# Mutational analysis of a minibinder against a Flavobacterium DUF4907 protein

The target is the DUF4907 domain-containing protein from Flavobacterium sp. 9R.

Target sequence: MIINVLTKNCWQNGQQFLKIKYKNGLPALVFAFFLYACSPKKEYQLETIKVNNGWGYTITLGDKTIIKQTIIPVISKEKSFETEKDALKLGTLVVDKLNHDLSPTITKKDIILLAIKI

Starting binder sequence: DETVFAGIEPDSNGNLSKLQIYYDDDDDFVILNIQVGGKRERFRLSREEAKRRAREVAAKLSPEQARVVELMIRDL

Modelled complex:
């Protein structure tokens, strides 16, 4: 018996279960196999937060906080984001990096390209 | 010469409060800020020593946070 531990992309086949769902309704046996053979992929989730003098963001994975960023990175002054939009822009970049297995580091170019108010 | 900042601010449990890494591409040294509870430490380390110290910190974190630390230092 092989309970296939698929590496990470048991959903990659365009959700085979969904394709089967089109053709013949609810084939329960196939559905059960996919549930047992797949682990759902965890996703990083971003939330903005209000802090004393501005905004920041948190990034969670499941119910765990991974990153809490309450100041604009890179600049020498410890200053929170002026707007929720700026916190969201930078946090979105960080989440995108994490989802692609990239370092969540931020450079001065990132701040400039995203037009973060400093 | 870019200044790069990355940081982890933990929950309210008081274990690791902060890990921040600052470096410039044209500098052989890295600034590593670590805060555990109320004690702050700031180190100026070679890139290799900064990786080693960051991994010592990561050993005390959740697996999810440790992965983020490994991503932060991979290109250091």
């Amino acid at each position: 018996m092989i309970i296939n531990v698929l590496t990470k992309n048991c959903w990659q086949n365009g959700q085979q279960f969904l394709k089967i769902k089109y053709k013949n309704g609810l084939p329960a046996l196939v559905f059960a196999f996919f549930l047992y053979a797949c682990s759902p992929k965890k996703e990083y989730q971003l939330e903005t937060i209000k802090v004393n003098n501005g905004w920041g963001y948190t990034i969670t994975l499941g119910d765990k906080t991974i990153i809490k960023q309450t100041i604009i990175p890179v600049i020498s002054k410890e200053k929170s984001f002026e707007t929720e939009k700026d916190a969201l822009k930078l946090g979105t970049l960080v989440v995108d990096k994490l989802n692609h297995d990239l370092s969540p580091t931020i450079t001065k170019k990132d701040i400039i390209l995203l037009a973060i108010k400093i | 010469d870019e200044t790069v900042f990355a940081g982890i601010e933990p929950d309210s449990n008081g274990n690791l409060s902060k890990l921040q890494i600052y470096y410039d591409d044209d500098d052989d040294f890295v600034i590593l800020n670590i805060q555990v509870g109320g004690k702050r430490e700031r180190f100026r380390l070679s890139r290799e020593e900064a990786k080693r110290r960051a991994r010592e910190v990561a050993a005390k974190l959740s697996p999810e946070q440790a992965r983020v630390v490994e991503l932060m230092i991979r290109d250091l």

All structures and binding outcomes described here are computational predictions, not measurements.

## Trial 1: E2P, T3N and D28P

In the starting binder, the initial baseline, loop residue Glu2 grazes target Thr107 and Lys108, Thr3 in the first strand grazes target Ile106 and Thr107, and loop residue Asp28 has no lasting target contact.

Together, E2P, T3N and D28P increase predicted affinity and are carried forward. Asn3 rests against target Pro73 and Val74, hydrogen-bonds to the Val74 backbone and pairs its own backbone with Ile106. Pro2 touches the target only lightly, and Pro28 makes no consistent contact. Better strand anchoring may explain the gain, although no mutation is tested alone.

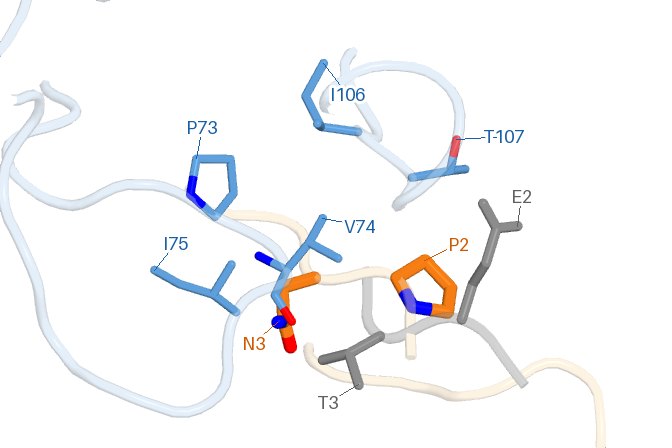
T3N and E2P near target Pro73, Val74, Ile106 and Thr107, with old side chains gray, new ones orange and target residues blue. Here and below, any dashes link polar atoms that lie close in one sampled model; some don't hold up in repeat predictions, and the text doesn't count them.

## Trial 2: E64F

E64F replaces a glutamate in the binder's second helix that forms a salt bridge with target Lys42 and leans against Leu61.

The mutation is predicted to destabilize the complex severely and is discarded. The variant cannot be placed reliably on the target, so its contacts are unknown. Phenylalanine cannot form the salt bridge, and its ring may also be too bulky here.

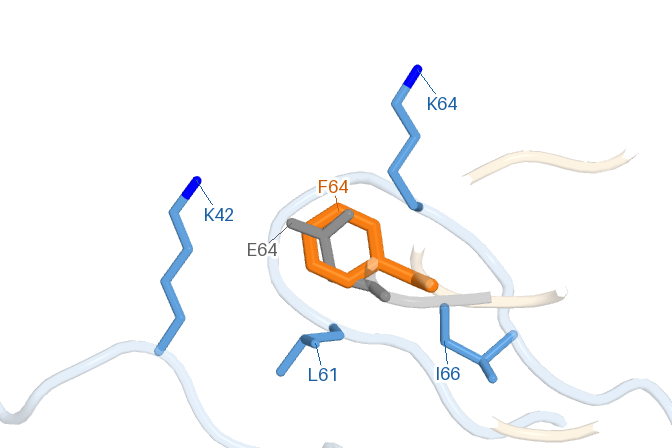
E64F with target Lys42, Leu61, Lys64 and Ile66.

## Trial 3: N3W, V68Y and M72Q

N3W replaces the binder asparagine that bonds to target Val74 and Ile106. In the second helix, V68Y and M72Q replace residues lying against target Ile66 and Ile67, and against Pro104, respectively.

This variant greatly underperforms in silico, with no dependable binding mode, and the baseline stands. Large aromatics may crowd the interface, and glutamine makes a hydrophobic contact more polar, but these effects cannot be separated.

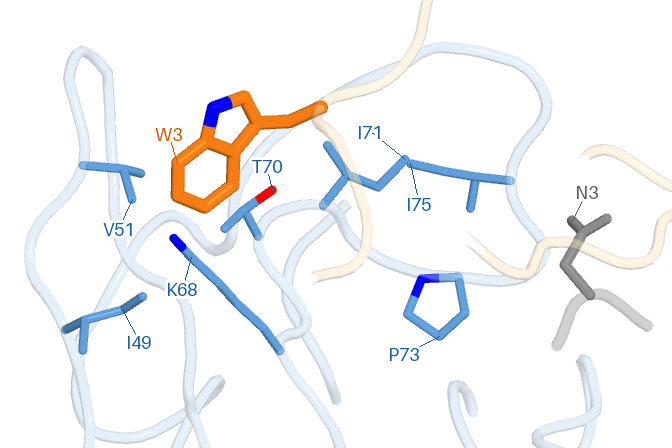
N3W, overlaid on the earlier design's pose, with target Lys68, Thr70, Ile71, Pro73 and Ile75.

## Trial 4: P10F

P10F changes a proline in the loop after the binder's first strand, where it makes no persistent target contact.

The modelled interaction gets stronger, and P10F joins the baseline. Phe10 only brushes target Thr65, but binder Phe5 and Glu9 gain backbone hydrogen bonds with target Ile106 and Ile66, respectively, and binder Ala6 meets target Thr105. Removing proline's backbone constraint may let this segment align better with the target.

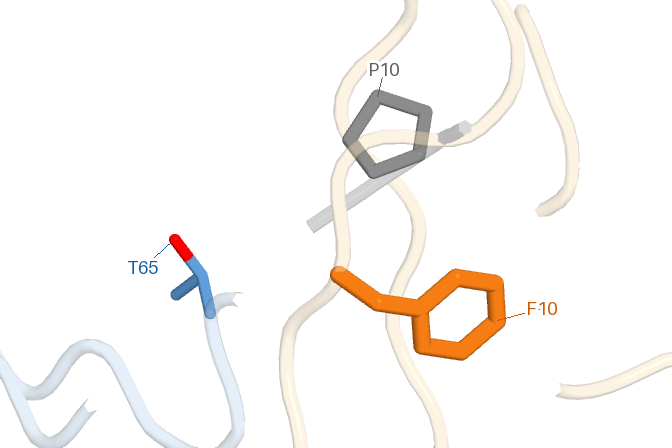
P10F with target Thr65.

## Trial 5: Y23K, R67E and D75E

Binder Tyr23, in the second strand, skims target Thr105, and loop residue Asp75 skims target Ser103. Binder Arg67, in the second helix, hydrogen-bonds to target Tyr44 and forms a salt bridge with Asp101.

The combination of Y23K, R67E and D75E is predicted to be strongly deleterious and is dropped. Binder Lys23 and Glu75 hold no stable target contact. Glu67 sits near the like-charged target Asp101 and pairs with target Lys42, while binder Glu64 loses its own bridge to that lysine. The charge reversal is a plausible cause, though it is not isolated.

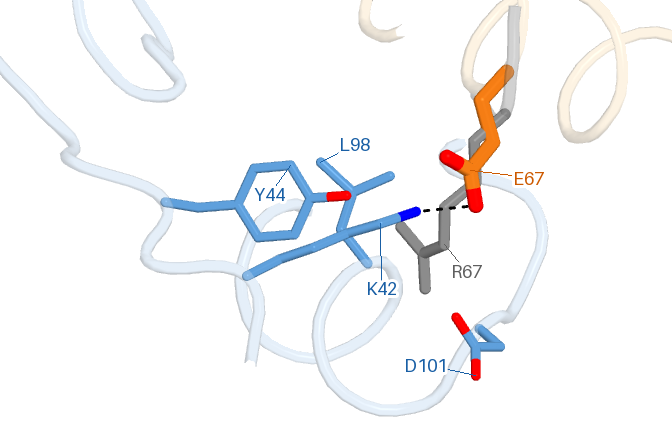
R67E with target Lys42, Tyr44, Leu98 and Asp101.

## Trial 6: F5R

F5R alters the binder's first strand, where Phe5 lies against target Pro73 and shares a backbone hydrogen bond with Ile106.

Predicted affinity decreases, so Phe5 stays. Arg5 preserves the backbone bond but contacts target Thr107 instead of Pro73, and binder Val4 loses target Thr105. Aromatic rings stack well against proline, and a flexible, charged side chain is probably a poor substitute.

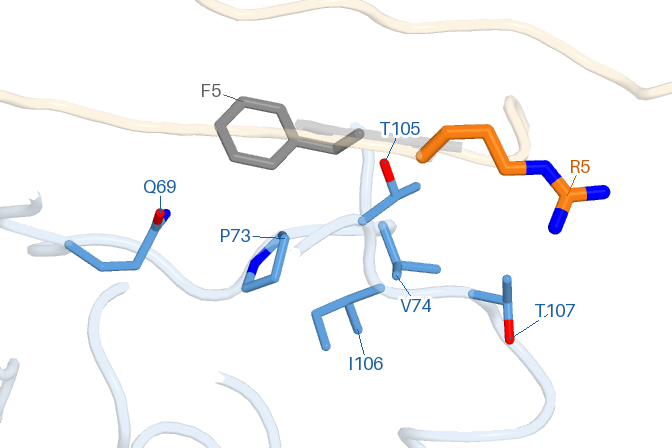
F5R with target Gln69, Pro73, Ile106 and Thr107.

## Trial 7: A6H

A6H enlarges a first-strand residue of the binder that rests against target Thr105.

The change is predicted to be essentially neutral and is not adopted. His6 keeps Thr105, reaches target Ile67 and Pro104, and hydrogen-bonds to the Pro104 backbone. Meanwhile, binder Glu9 loses its backbone bond to target Ile66, and binder Val68 loses target Leu98. Gains and losses may cancel.

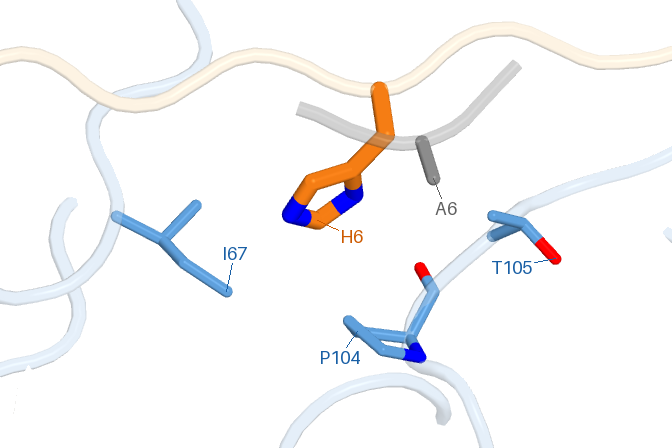
A6H with target Ile67, Pro104 and Thr105.

## Trial 8: A6V, E64S and L71F

A6V changes the binder's contact with target Thr105, and E64S replaces the partner of target Lys42 and Leu61. L71F replaces a second-helix leucine that nestles against target Asp101 and Leu102 and bonds through its backbone to Ser103.

The modelled interaction becomes much weaker, no trustworthy arrangement of the complex emerges, and the baseline is retained. As in trial 2, position 64 loses its charge, but added bulk at positions 6 and 71 could also contribute.

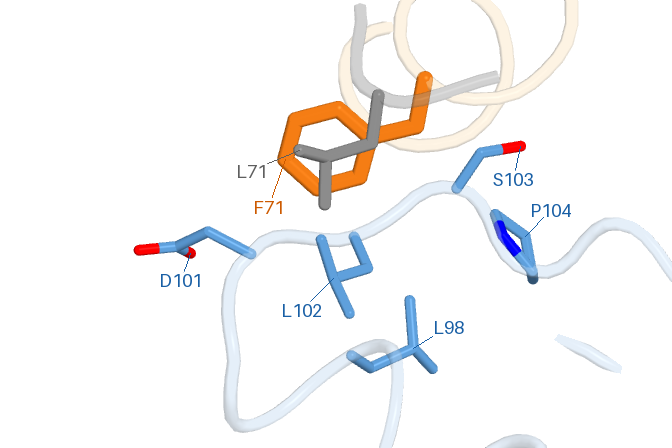
L71F with target Leu98, Asp101, Leu102, Ser103 and Pro104.

## Trial 9: F5K

F5K places lysine at the binder position that contacts target Pro73 and pairs with the Ile106 backbone.

The variant underperforms the baseline in silico and is set aside. Like arginine, Lys5 keeps the backbone bond and trades Pro73 for target Thr107. Binder Val68 and Leu71 also lose target Leu98 and Leu102, respectively. Backbone pairing apparently does not make up for the missing ring.

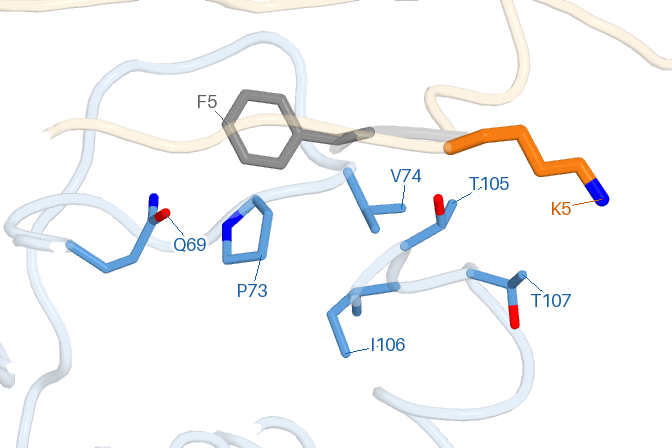
F5K with target Gln69, Pro73, Ile106 and Thr107.

## Trial 10: F5L

F5L substitutes an aliphatic hydrophobe for binder Phe5, the neighbour of target Pro73 and Ile106.

Leucine is predicted to destabilize the complex, and the baseline keeps phenylalanine. Leu5 makes only glancing contact with target Pro73, Thr105 and Ile106, without the backbone bond. Since both charged and aliphatic replacements fall short, the ring's size and flat shape probably matter beyond hydrophobicity.

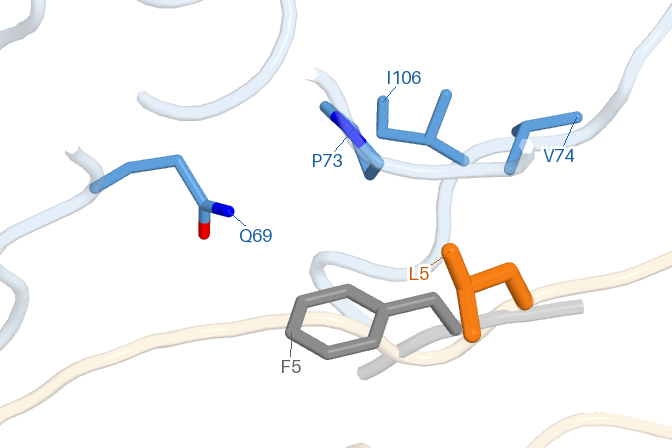
F5L with target Gln69, Pro73, Val74 and Ile106.

## Trial 11: V68I

V68I adds a methylene group to a second-helix residue of the binder that sits against target Ile66 and Leu98.

Predicted affinity is about unchanged, and Val68 remains. Ile68 keeps both contacts and adds target Ile67, while binder Glu9 shifts its backbone bond from target Ile66 to Lys68. This hydrophobic patch seems to accept either branched side chain.

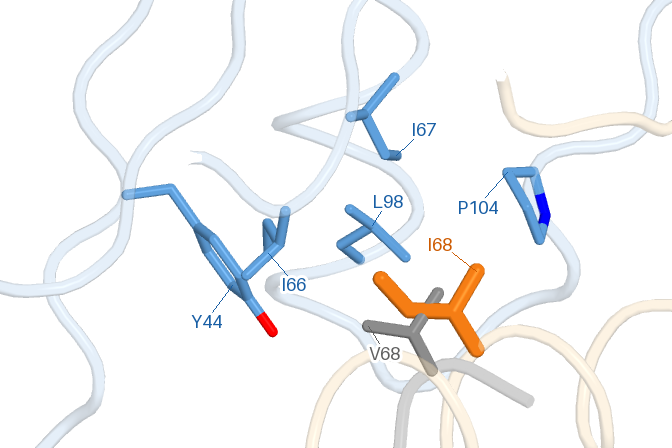
V68I with target Tyr44, Ile66, Ile67, Leu98 and Pro104.

## Trial 12: S12D and G14D

S12D and G14D add negative charge to the loop after the binder's first strand, where neither Ser12 nor Gly14 consistently touches the target.

The pair is predicted to be beneficial and enters the baseline. Neither aspartate makes a lasting target contact in this model, so contacts do not explain the gain. Longer-range attraction to the lysine-rich target or a change in loop conformation is possible.

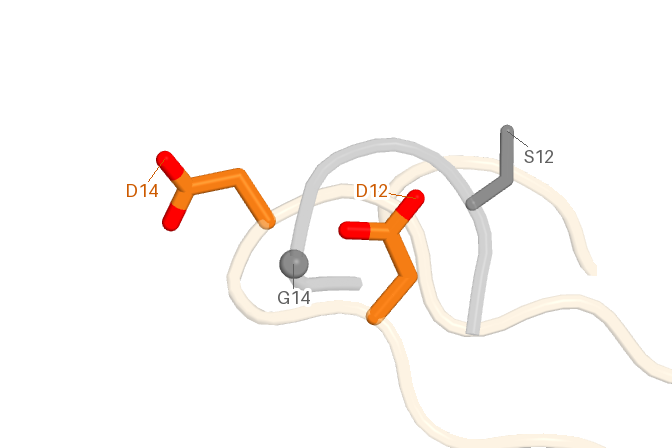
S12D and G14D, with no target residue close enough to be drawn.

## Trial 13: N3L, F5I and D11M

In the current baseline, binder Asn3 pairs with the backbone of target Lys108. Binder Phe5 contacts target Gln69 and Pro73 and bonds to the Ile106 backbone, while loop residue Asp11 has no regular partner.

With N3L, F5I and D11M, predicted affinity falls sharply, and none is kept. Leu3 merely grazes target Lys108, Ile5 lies against target Thr105 and Thr107, and Met11 meets target Thr65. Both backbone bonds are gone, suggesting disrupted strand pairing. This fits the earlier Phe5 substitutions, although the other mutations may share responsibility.

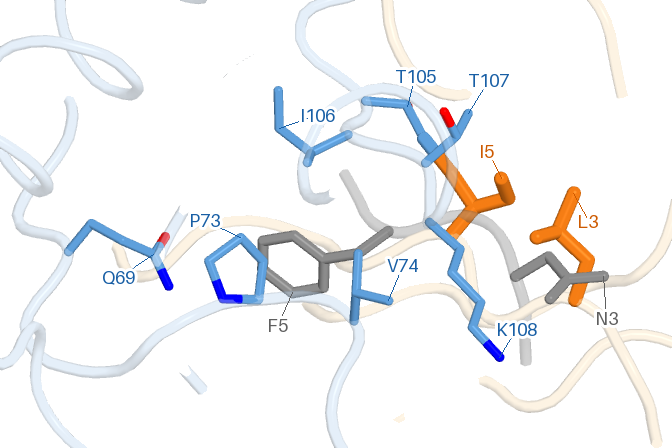
F5I and N3L with target Gln69, Pro73, Thr105, Ile106, Thr107 and Lys108.

## Trial 14: R74K

R74K changes a second-helix arginine of the binder that donates a hydrogen bond to the backbone of target Asp101.

The variant performs about as well as the baseline in silico, and Arg74 is retained. Lys74 makes the same bond, so either long, basic donor appears adequate.

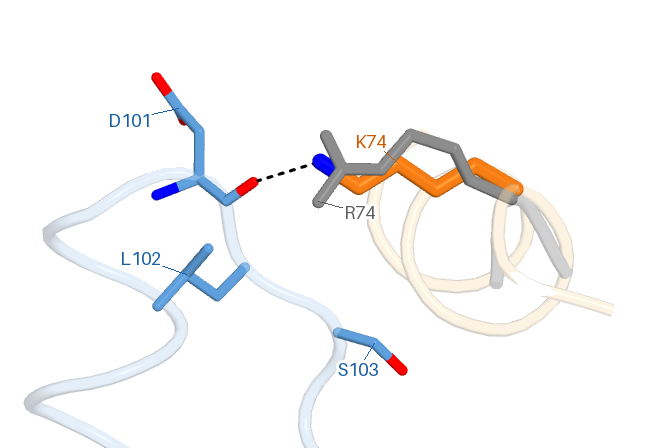
R74K with target Asp101, Leu102 and Ser103.

## Trial 15: I8M

I8M replaces a branched residue in the binder's first strand that leans against target Ile66.

Methionine is predicted to stabilize the complex and becomes part of the baseline. Met8 keeps the Ile66 contact. Binder Phe5 now also rests against target Ile106, binder Phe10 reaches target Ile66, and binder Asp12 forms a salt bridge with target Lys68. The flexible, unbranched side chain may let the strand and loop settle more closely.

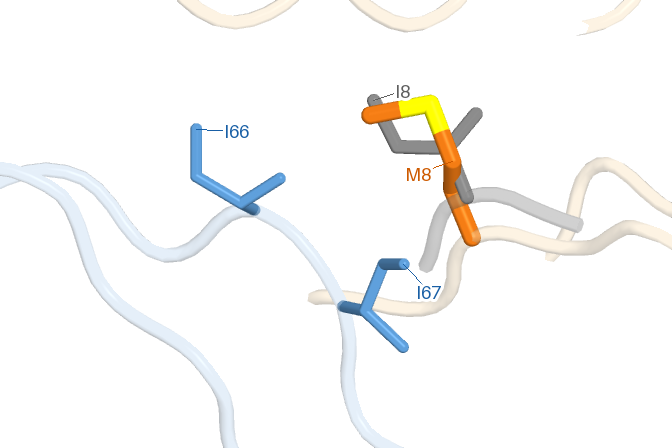
I8M with target Ile66 and Ile67.

## Trial 16: N3H, A6V and K18S

N3H replaces the binder asparagine that hydrogen-bonds to the backbone of target Lys108, and A6V enlarges the residue against target Thr105. K18S changes a second-strand lysine with no sustained target contact.

The set is predicted to be highly deleterious and is rejected. His3 lies against target Thr105 and Thr107 without the Lys108 bonds, Val6 contacts target Gln69, and Ser18 still has no partner. Binder Phe5 also stops resting against target Gln69 and Ile106. The strand appears to have slipped, though no single mutation can be blamed.

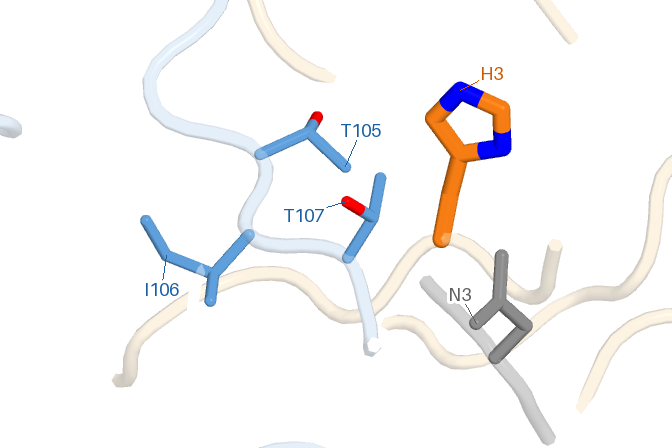
N3H with target Thr105, Ile106 and Thr107.

## Trial 17: F5L and L71M

F5L removes the binder ring that contacts target Gln69, Pro73 and Ile106. L71M replaces the helical leucine that touches target Asp101 and bonds through its backbone to Ser103.

The modelled interaction gets far weaker, leaving the baseline unchanged. Met71 keeps these contacts and adds target Leu98 and Leu102. Leu5 only skims target Gln69 and Thr105, and binder Phe10 loses target Thr65 and Ile66. F5L is the likelier cause, given trial 10, but L71M is never tested alone.

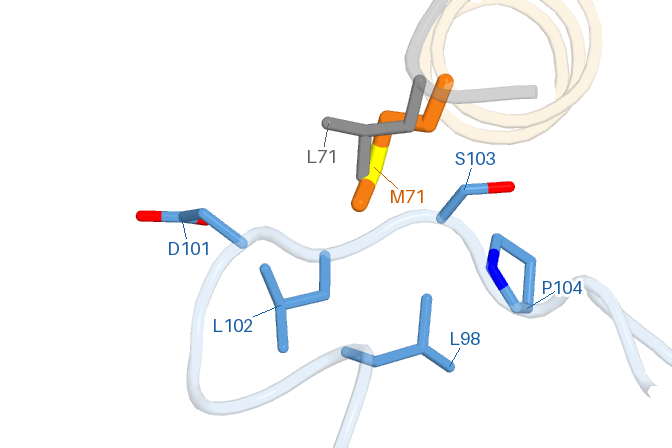
L71M with target Leu98, Asp101, Leu102, Ser103 and Pro104.

## Final design and target preferences

The best design carries E2P, T3N, I8M, P10F, S12D, G14D and D28P. It greatly outperforms the starting binder in silico, and its interface is predicted with confidence.

Final binder sequence: DPNVFAGMEFDDNDNLSKLQIYYDDDDPFVILNIQVGGKRERFRLSREEAKRRAREVAAKLSPEQARVVELMIRDL

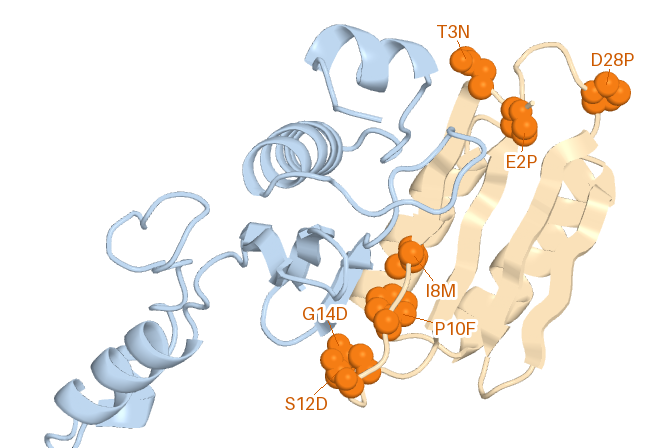
The final complex, with the target pale blue, the binder pale orange and side chains that differ from the start as orange spheres.

The predictions favor a first binder strand that pairs with the target backbone, through Asn3 at target Lys108 and Phe5 at target Ile106. Position 5 is best served by phenylalanine against target Gln69 and Pro73, and position 8 by methionine against target Ile66. Position 6 tolerates alanine or histidine. In the following loop, the models favor Phe10 beside target Thr65 and Ile66, together with the aspartate pair: in the final model, binder Asp12 bridges to target Lys68 and binder Asp14 hydrogen-bonds to target Thr65.

On the binder's second helix, the predictions favor glutamate at position 64 for target Lys42, valine or isoleucine at 68 for target Ile66 and Leu98, and arginine or lysine at 74 for the target Asp101 backbone. Binder Leu71 and Met72 supply nonpolar contacts at target Asp101 and Pro104, but neither is varied alone.

The predictions argue against phenylalanine at binder position 64 and against arginine, lysine or leucine at position 5. Less certainly, because the evidence comes from combined mutations, they disfavor replacing Asn3, valine at position 6, negative charge at 67 near target Asp101, and aromatic bulk at 68 or 71.